The target, an adhesin from the Azotobacter group: MALMALLFSAGTLADNDIRLRNMQLITMSHKTYLQGTGVNISGHDLENVAIDLDILKAGQVVGSRIAEARAIGADEAWRIWLPIDIAGSDGFRVRNIRSTRATSEGTAAH

The starting design, a 72-residue minibinder: EEEKKEKRLLYEFNYNGARYLAFKIRRKVGNKIFYRYKLIRIKGSKKSSVIFDSNAPPEDVLPTLFKELNEL

The two are predicted to dock like this:
Amino acid sequence: MALMALLFSAGTLADNDIRLRNMQLITMSHKTYLQGTGVNISGHDLENVAIDLDILKAGQVVGSRIAEARAIGADEAWRIWLPIDIAGSDGFRVRNIRSTRATSEGTAAH
Amino acid sequence: EEEKKEKRLLYEFNYNGARYLAFKIRRKVGNKIFYRYKLIRIKGSKKSSVIFDSNAPPEDVLPTLFKELNEL
Repeated sequence: MALMALLFSAGTLADNDIRLRNMQLITMSHKTYLQGTGVNISGHDLENVAIDLDILKAGQVVGSRIAEARAIGADEAWRIWLPIDIAGSDGFRVRNIRSTRATSEGTAAH
Repeated sequence: EEEKKEKRLLYEFNYNGARYLAFKIRRKVGNKIFYRYKLIRIKGSKKSSVIFDSNAPPEDVLPTLFKELNEL
């Protein structure tokens, strides 16, 4: 078995809450994964984060996936490791990043 | 349904002028068990951390978190 890293350097994507770093597709044992790091830069604890992804084959969208994490503290980073089980996929595109900020008491109460 | 959390310190060490604390956090919600690794770096007044939710043993997880934390 050969480990094959497919490096797709999309650069750091800026978001109000999440900064993505070192996002890349990695192939191990004929399985493909999306690896990277999501950094909580919002200054707030986040209850949920979701990264909406288009999965590409030869430049065309062939599927979608969502990378999710919850309970990410302010200034914490989370390691992204997402299986991609779409045959022939060779790229990805971040379509959207969604997050829910945690508050001590909610917006209306405190 | 009751959520139970158990936080276990796995390692504590110094490296390159910073102190590191590695935790494994076990959460039980009903009959389901969830694990999170957290690696914290403390240098002076700065504190950084990286987390990863995984059932893998710490030797398969923590080296990656250490690399990622030092690249932040």

The site centres on the target strand running from Glu76 to Trp81. The binder's fourth strand pairs with it through backbone hydrogen bonds to target Ala77 and Arg79. Its third strand reaches target Arg70, Ala71 and Glu76, while its helix lies against target Arg79 and extends to Arg21. All structures and changes in binding described here are predicted, not measured.

## Round 1: Phe52

Problem: What happens when p.Phe52Glu puts an acid in the binder's fourth strand?

Solution: The mutation is predicted to be very harmful. Phe52 rests against target Arg79 and Trp81, and with glutamate the model cannot place the binder reliably. An acid might seem a good partner for arginine, but this position probably needs to cover the arginine's hydrocarbon stem and the tryptophan ring with something nonpolar.

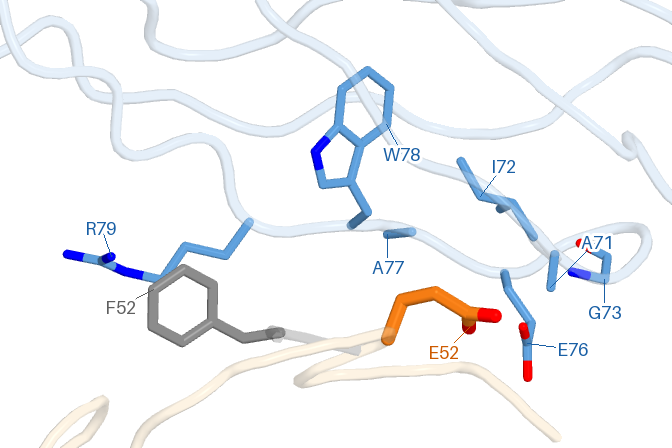
Binder p.Phe52Glu overlaid on the earlier pose near target Ile72, Trp78 and Arg79, with the old side chain gray, the new one orange and target residues blue. In every panel, a dashed line is a polar contact in that particular model; some don't hold up in repeat predictions, and the text doesn't count them.

## Round 2: Ser49

Problem: How does p.Ser49Tyr, on the same strand, fare?

Solution: It ranks far worse than the start. Ser49 hydrogen-bonds to target Glu76 and pairs its backbone with target Ala77. The variant has no dependable bound arrangement, perhaps because a large ring cannot fit where the strands meet.

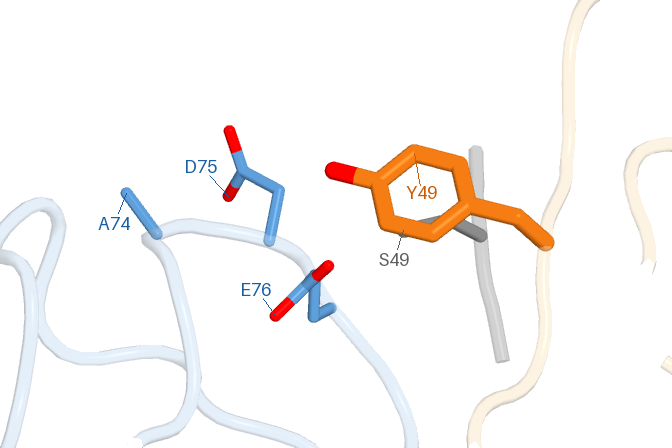
Binder p.Ser49Tyr beside target Ala74, Asp75 and Glu76.

## Round 3: Phe52

Problem: What does p.Phe52Leu do by exchanging a ring for a branched chain?

Solution: It is predicted to be harmless, ranking about level with the start, which remains the running best. Leucine still lies against target Arg79 and Trp81, suggesting that nonpolar surface matters more than aromaticity. Elsewhere, binder Thr64 trades packing on target Arg79 for a hydrogen bond, binder Glu68 gains one to target Thr37, and binder Arg36 loses one to target Arg70.

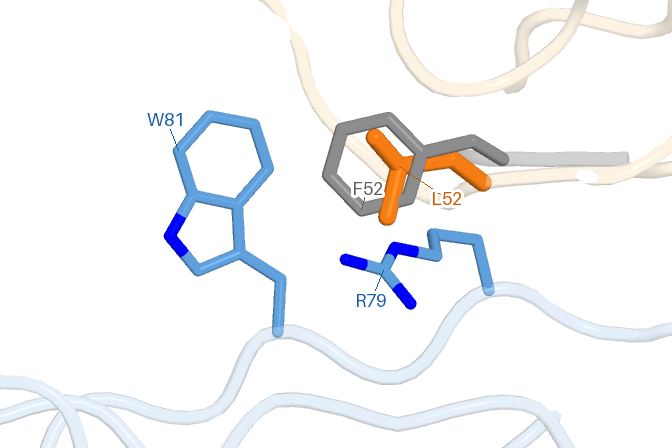
Binder p.Phe52Leu with target Arg79 and Trp81.

## Round 4: Glu68

Problem: What is the effect of p.Glu68His in the binder's helix?

Solution: The variant is much less likely to bind, by the model. Glu68 lies along target Arg79 and forms a salt bridge with it. With histidine, no convincing complex emerges. Histidine is mostly neutral, so loss of the charge pair is a likely cause, though its different shape may contribute.

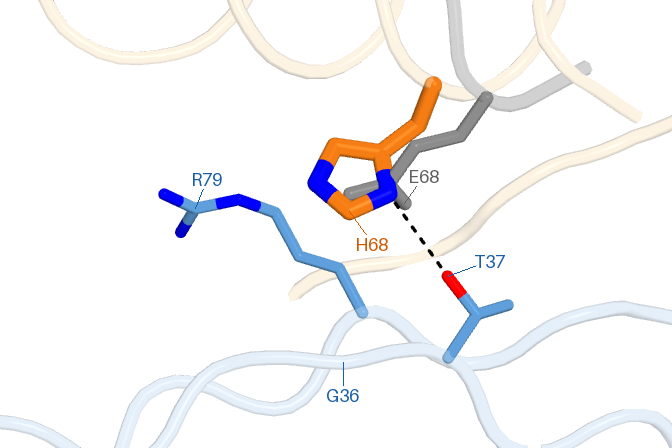
Binder p.Glu68His near target Gly36, Thr37 and Arg79.

## Round 5: Thr64

Problem: How does the helix respond to a much larger side chain, p.Thr64Trp?

Solution: The design scores about the same as the start, and the mutation is not kept. Thr64 touches target Arg79. Tryptophan retains that contact, spreads onto target Gln35 and Trp81, and hydrogen-bonds to Gln35. Binder Glu68 also gains a salt bridge to target Arg21 and contacts with Thr37. There seems to be room here, but extra contacts do not necessarily improve a design.

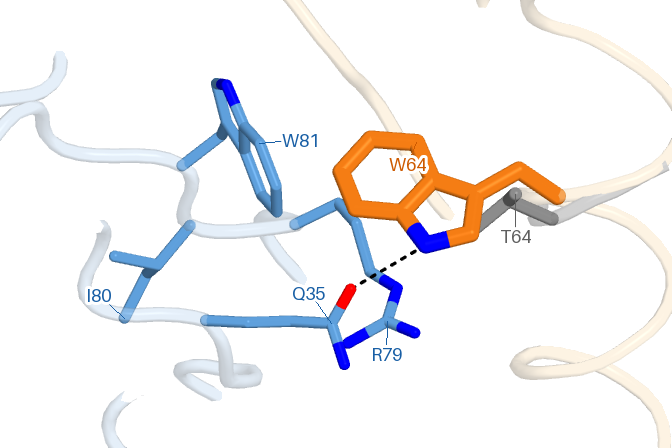
Binder p.Thr64Trp with target Gln35, Arg79, Ile80 and Trp81.

## Round 6: Ile51

Problem: What follows when p.Ile51Val trims one carbon from a fourth-strand side chain?

Solution: The modelled interaction gets much stronger, and this variant becomes the running best. Both residues pair their backbone with target Ala77 and Arg79 and touch Trp78, but valine contacts target Glu76 in place of Ile72. Binder Val50 now reaches target Trp78, and binder Glu68 hydrogen-bonds to target Thr37. Valine suits strands well, and its smaller size may let the paired strands settle together.

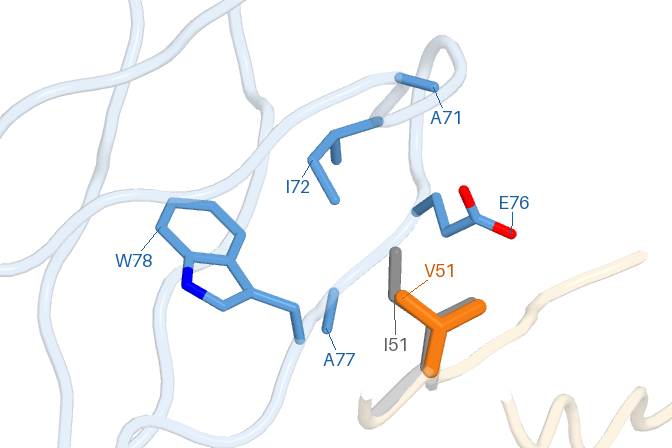
Binder p.Ile51Val among target Ile72, Glu76, Ala77 and Trp78.

## Round 7: Leu72

Problem: With Val51 carried forward, what does p.Leu72Thr do at the binder's last residue?

Solution: It scores far below the running best. Leu72 sits against target Ala77, whereas threonine only grazes target Arg21. The shorter, more polar side chain probably cannot supply the same nonpolar cover at this edge of the site.

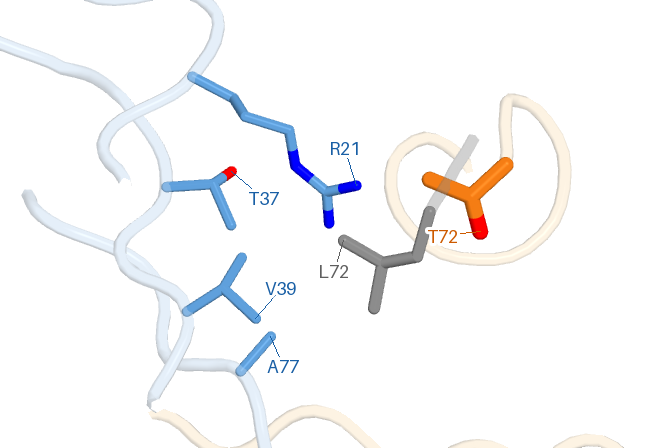
Binder p.Leu72Thr near target Arg21, Thr37, Val39 and Ala77.

## Round 8: Lys38

Problem: Where does p.Lys38Ser, in the binder's third strand, rank?

Solution: It ranks worse than the running best. Lys38 forms a salt bridge with target Glu76, which the short, neutral serine hardly reaches. Binder Ser49 and Val51 also lose their contacts with Glu76, so the positive charge may help hold that acid in place for its other partners.

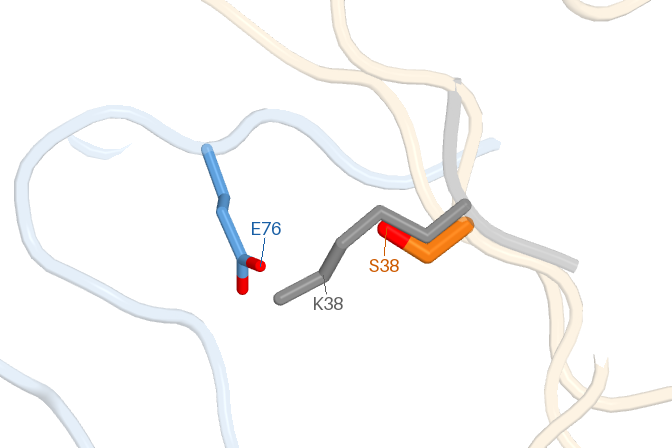
Binder p.Lys38Ser opposite target Glu76.

## Round 9: Leu65

Problem: What comes of p.Leu65Tyr in the helix?

Solution: The mutation is predicted to be very harmful. Leu65 is one of several binder residues nestled around target Arg79, and the tyrosine variant cannot be docked with confidence. A rigid ring with a polar tip may crowd this cluster.

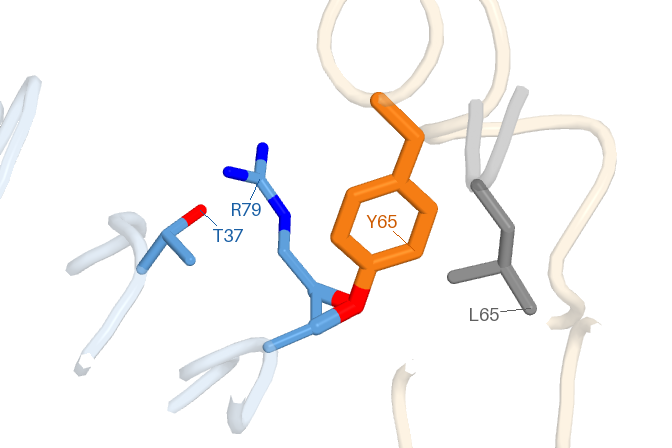
Binder p.Leu65Tyr beside target Thr37 and Arg79.

## Round 10: Leu72

Problem: How does a small nonpolar residue, p.Leu72Ala, fare at the binder's end?

Solution: The modelled interaction gets much weaker. Like threonine, alanine gives up leucine's contact with target Ala77 and merely brushes target Arg21. Since alanine adds no polar group, the two results together point to lost bulk and reach.

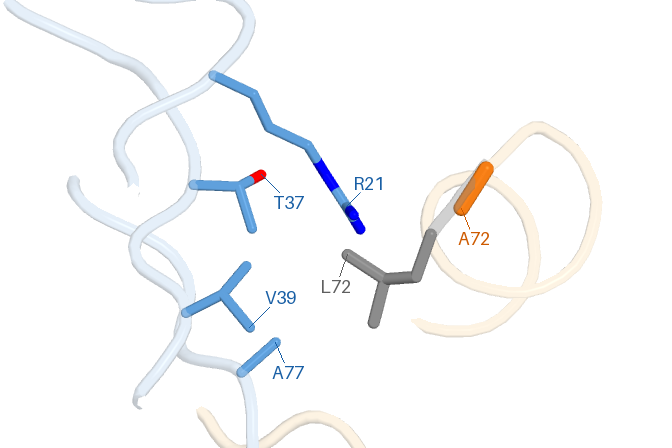
Binder p.Leu72Ala with target Arg21, Thr37, Val39 and Ala77.

## Round 11: Lys38

Problem: What happens when p.Lys38Arg exchanges one basic residue for another?

Solution: This is predicted to be helpful, and Arg38 joins Val51 in the running best. Both lysine and arginine form a salt bridge with target Glu76, so the contacts alone do not explain the gain. Arginine's flat guanidinium group may meet the carboxylate with better geometry.

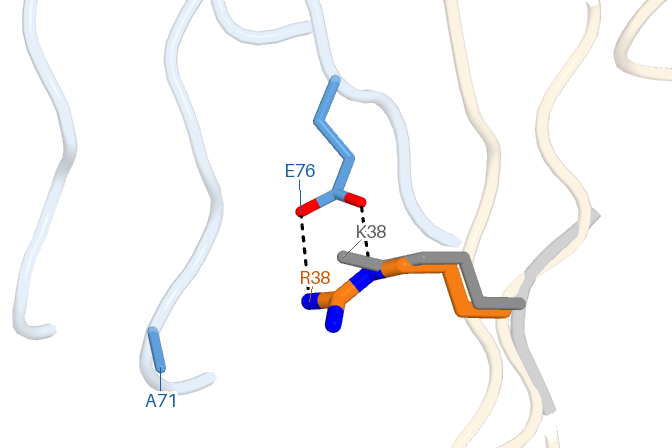
Binder p.Lys38Arg near target Ala71 and Glu76.

## Round 12: Phe52

Problem: What does the added hydroxyl of p.Phe52Tyr do?

Solution: By the model, the variant is far less likely to bind. Phenylalanine covers target Arg79 and Trp81, but tyrosine yields no trustworthy placement. With leucine tolerated and glutamate disfavored, the position appears to need a wholly nonpolar side chain, although tyrosine's extra length could also matter.

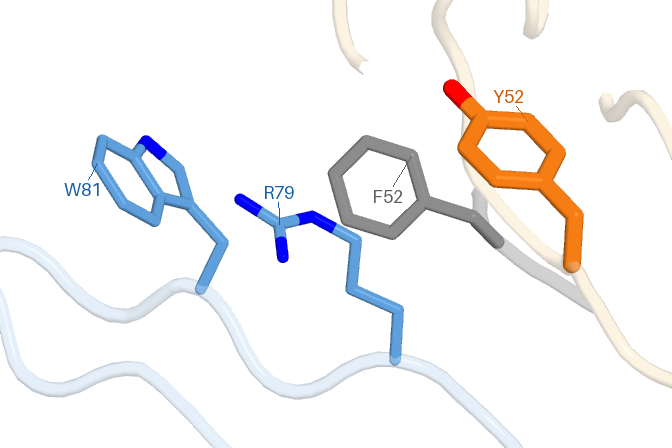
Binder p.Phe52Tyr overlaid on the earlier pose, with target Arg79 and Trp81.

## Round 13: Glu71

Problem: How does p.Glu71Trp, at the end of the helix, compare?

Solution: It scores far below the running best. Glu71 makes a backbone hydrogen bond to target Arg21, which tryptophan scarcely contacts. Binder Arg36 also loses its bond to the backbone of target Arg70, and binder Val50 parts from target Trp78. These wider losses suggest that the bulky ring shifts how the binder sits.

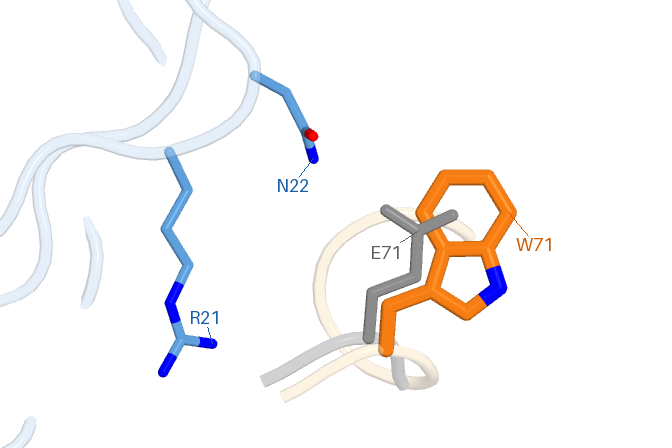
Binder p.Glu71Trp beside target Arg21 and Asn22.

## Round 14: Val50

Problem: What results when p.Val50Ile adds one carbon to a fourth-strand side chain?

Solution: The design ranks better and becomes the running best. Isoleucine touches target Ala77 and Trp78 just as valine does, while binder Leu72 loses its contact with Ala77. No new partner accounts for the gain, but the larger side chain may fill this space more completely.

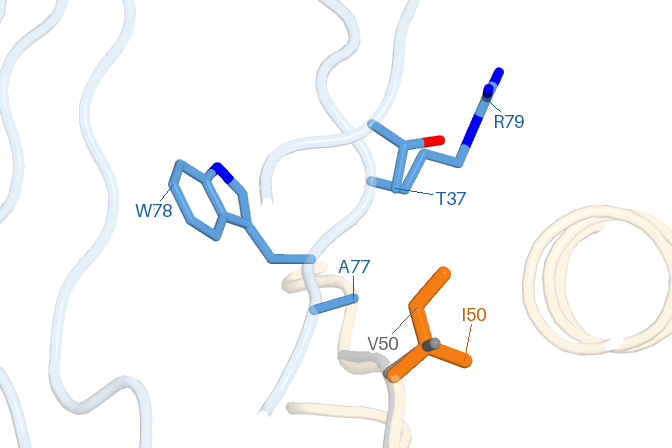
Binder p.Val50Ile among target Thr37, Ala77, Trp78 and Arg79.

## Round 15: Val51

Problem: With Arg38 and Ile50 in the binder, what is the effect of restoring the starting residue through p.Val51Ile?

Solution: The modelled interaction gets weaker. Isoleucine keeps valine's backbone pairing and its contacts with target Glu76 and Trp78, but binder Ile50 no longer reaches Trp78. As in round 6, the size of residue 51 seems to govern how well its neighbour meets the target.

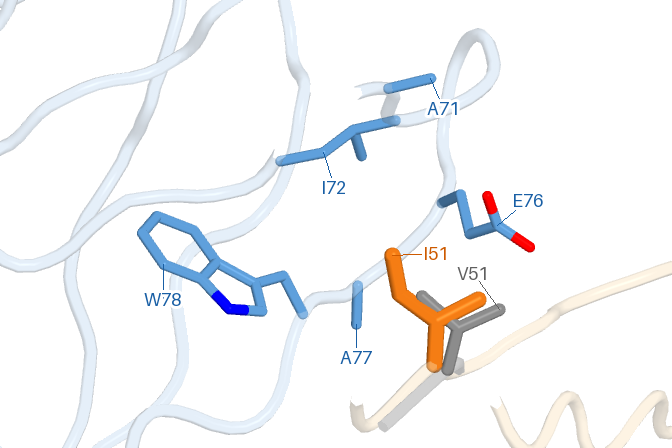
Binder p.Val51Ile with target Ile72, Glu76, Ala77 and Trp78.

## Round 16: Val51

Problem: How does a long, flexible side chain, p.Val51Met, fare there?

Solution: It ranks far worse than the running best. Methionine has the same target partners as valine, yet binder Ile50 loses target Trp78 and binder Arg36 loses its hydrogen bond to target Arg70. Extra length may push the surfaces apart, and methionine lacks the branching near the backbone that favors a strand.

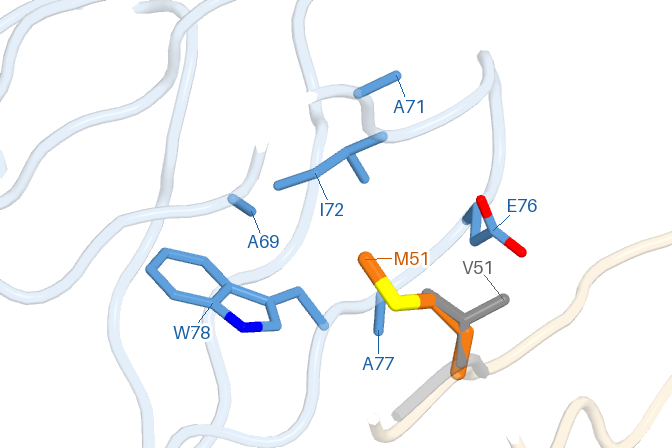
Binder p.Val51Met near target Ala69, Ile72, Glu76 and Trp78.

## The overall best

The best design carries p.Lys38Arg/p.Val50Ile/p.Ile51Val. It ranks far better than the start, and its interface is predicted with confidence.

Its sequence: EEEKKEKRLLYEFNYNGARYLAFKIRRKVGNKIFYRYRLIRIKGSKKSSIVFDSNAPPEDVLPTLFKELNEL

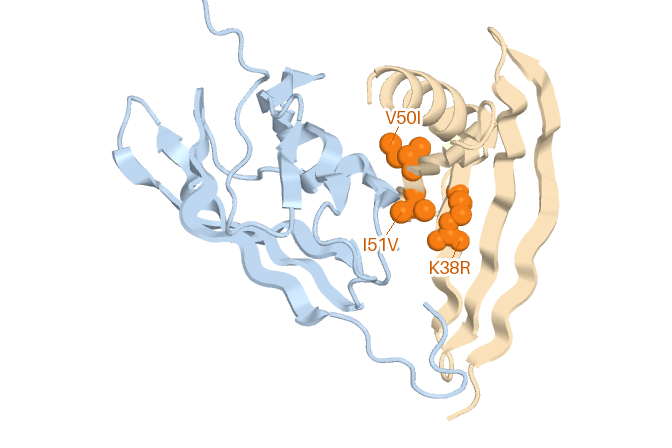
The whole final complex, with the target pale blue, the binder pale orange and the side chains that differ from the start as orange spheres.

## What this target wants

The predictions favor a binder strand whose residues 49 and 51 pair with the backbone of target Ala77 and Arg79. Its side chains are closely sized: serine rather than tyrosine at 49, isoleucine at 50, valine rather than isoleucine or methionine at 51, and nonpolar phenylalanine or leucine at 52.

They also favor complementary charges on either side, with binder Arg38 facing target Glu76 and binder Glu68 facing target Arg79. Binder Leu65, Glu71 and Leu72 each outrank the alternatives tried, while position 64 accepts tryptophan without benefit. The changes to avoid, by the model, are polar groups at 52, loss of either charge pair, large rings at 49, 65 or 71, and a short side chain at 72.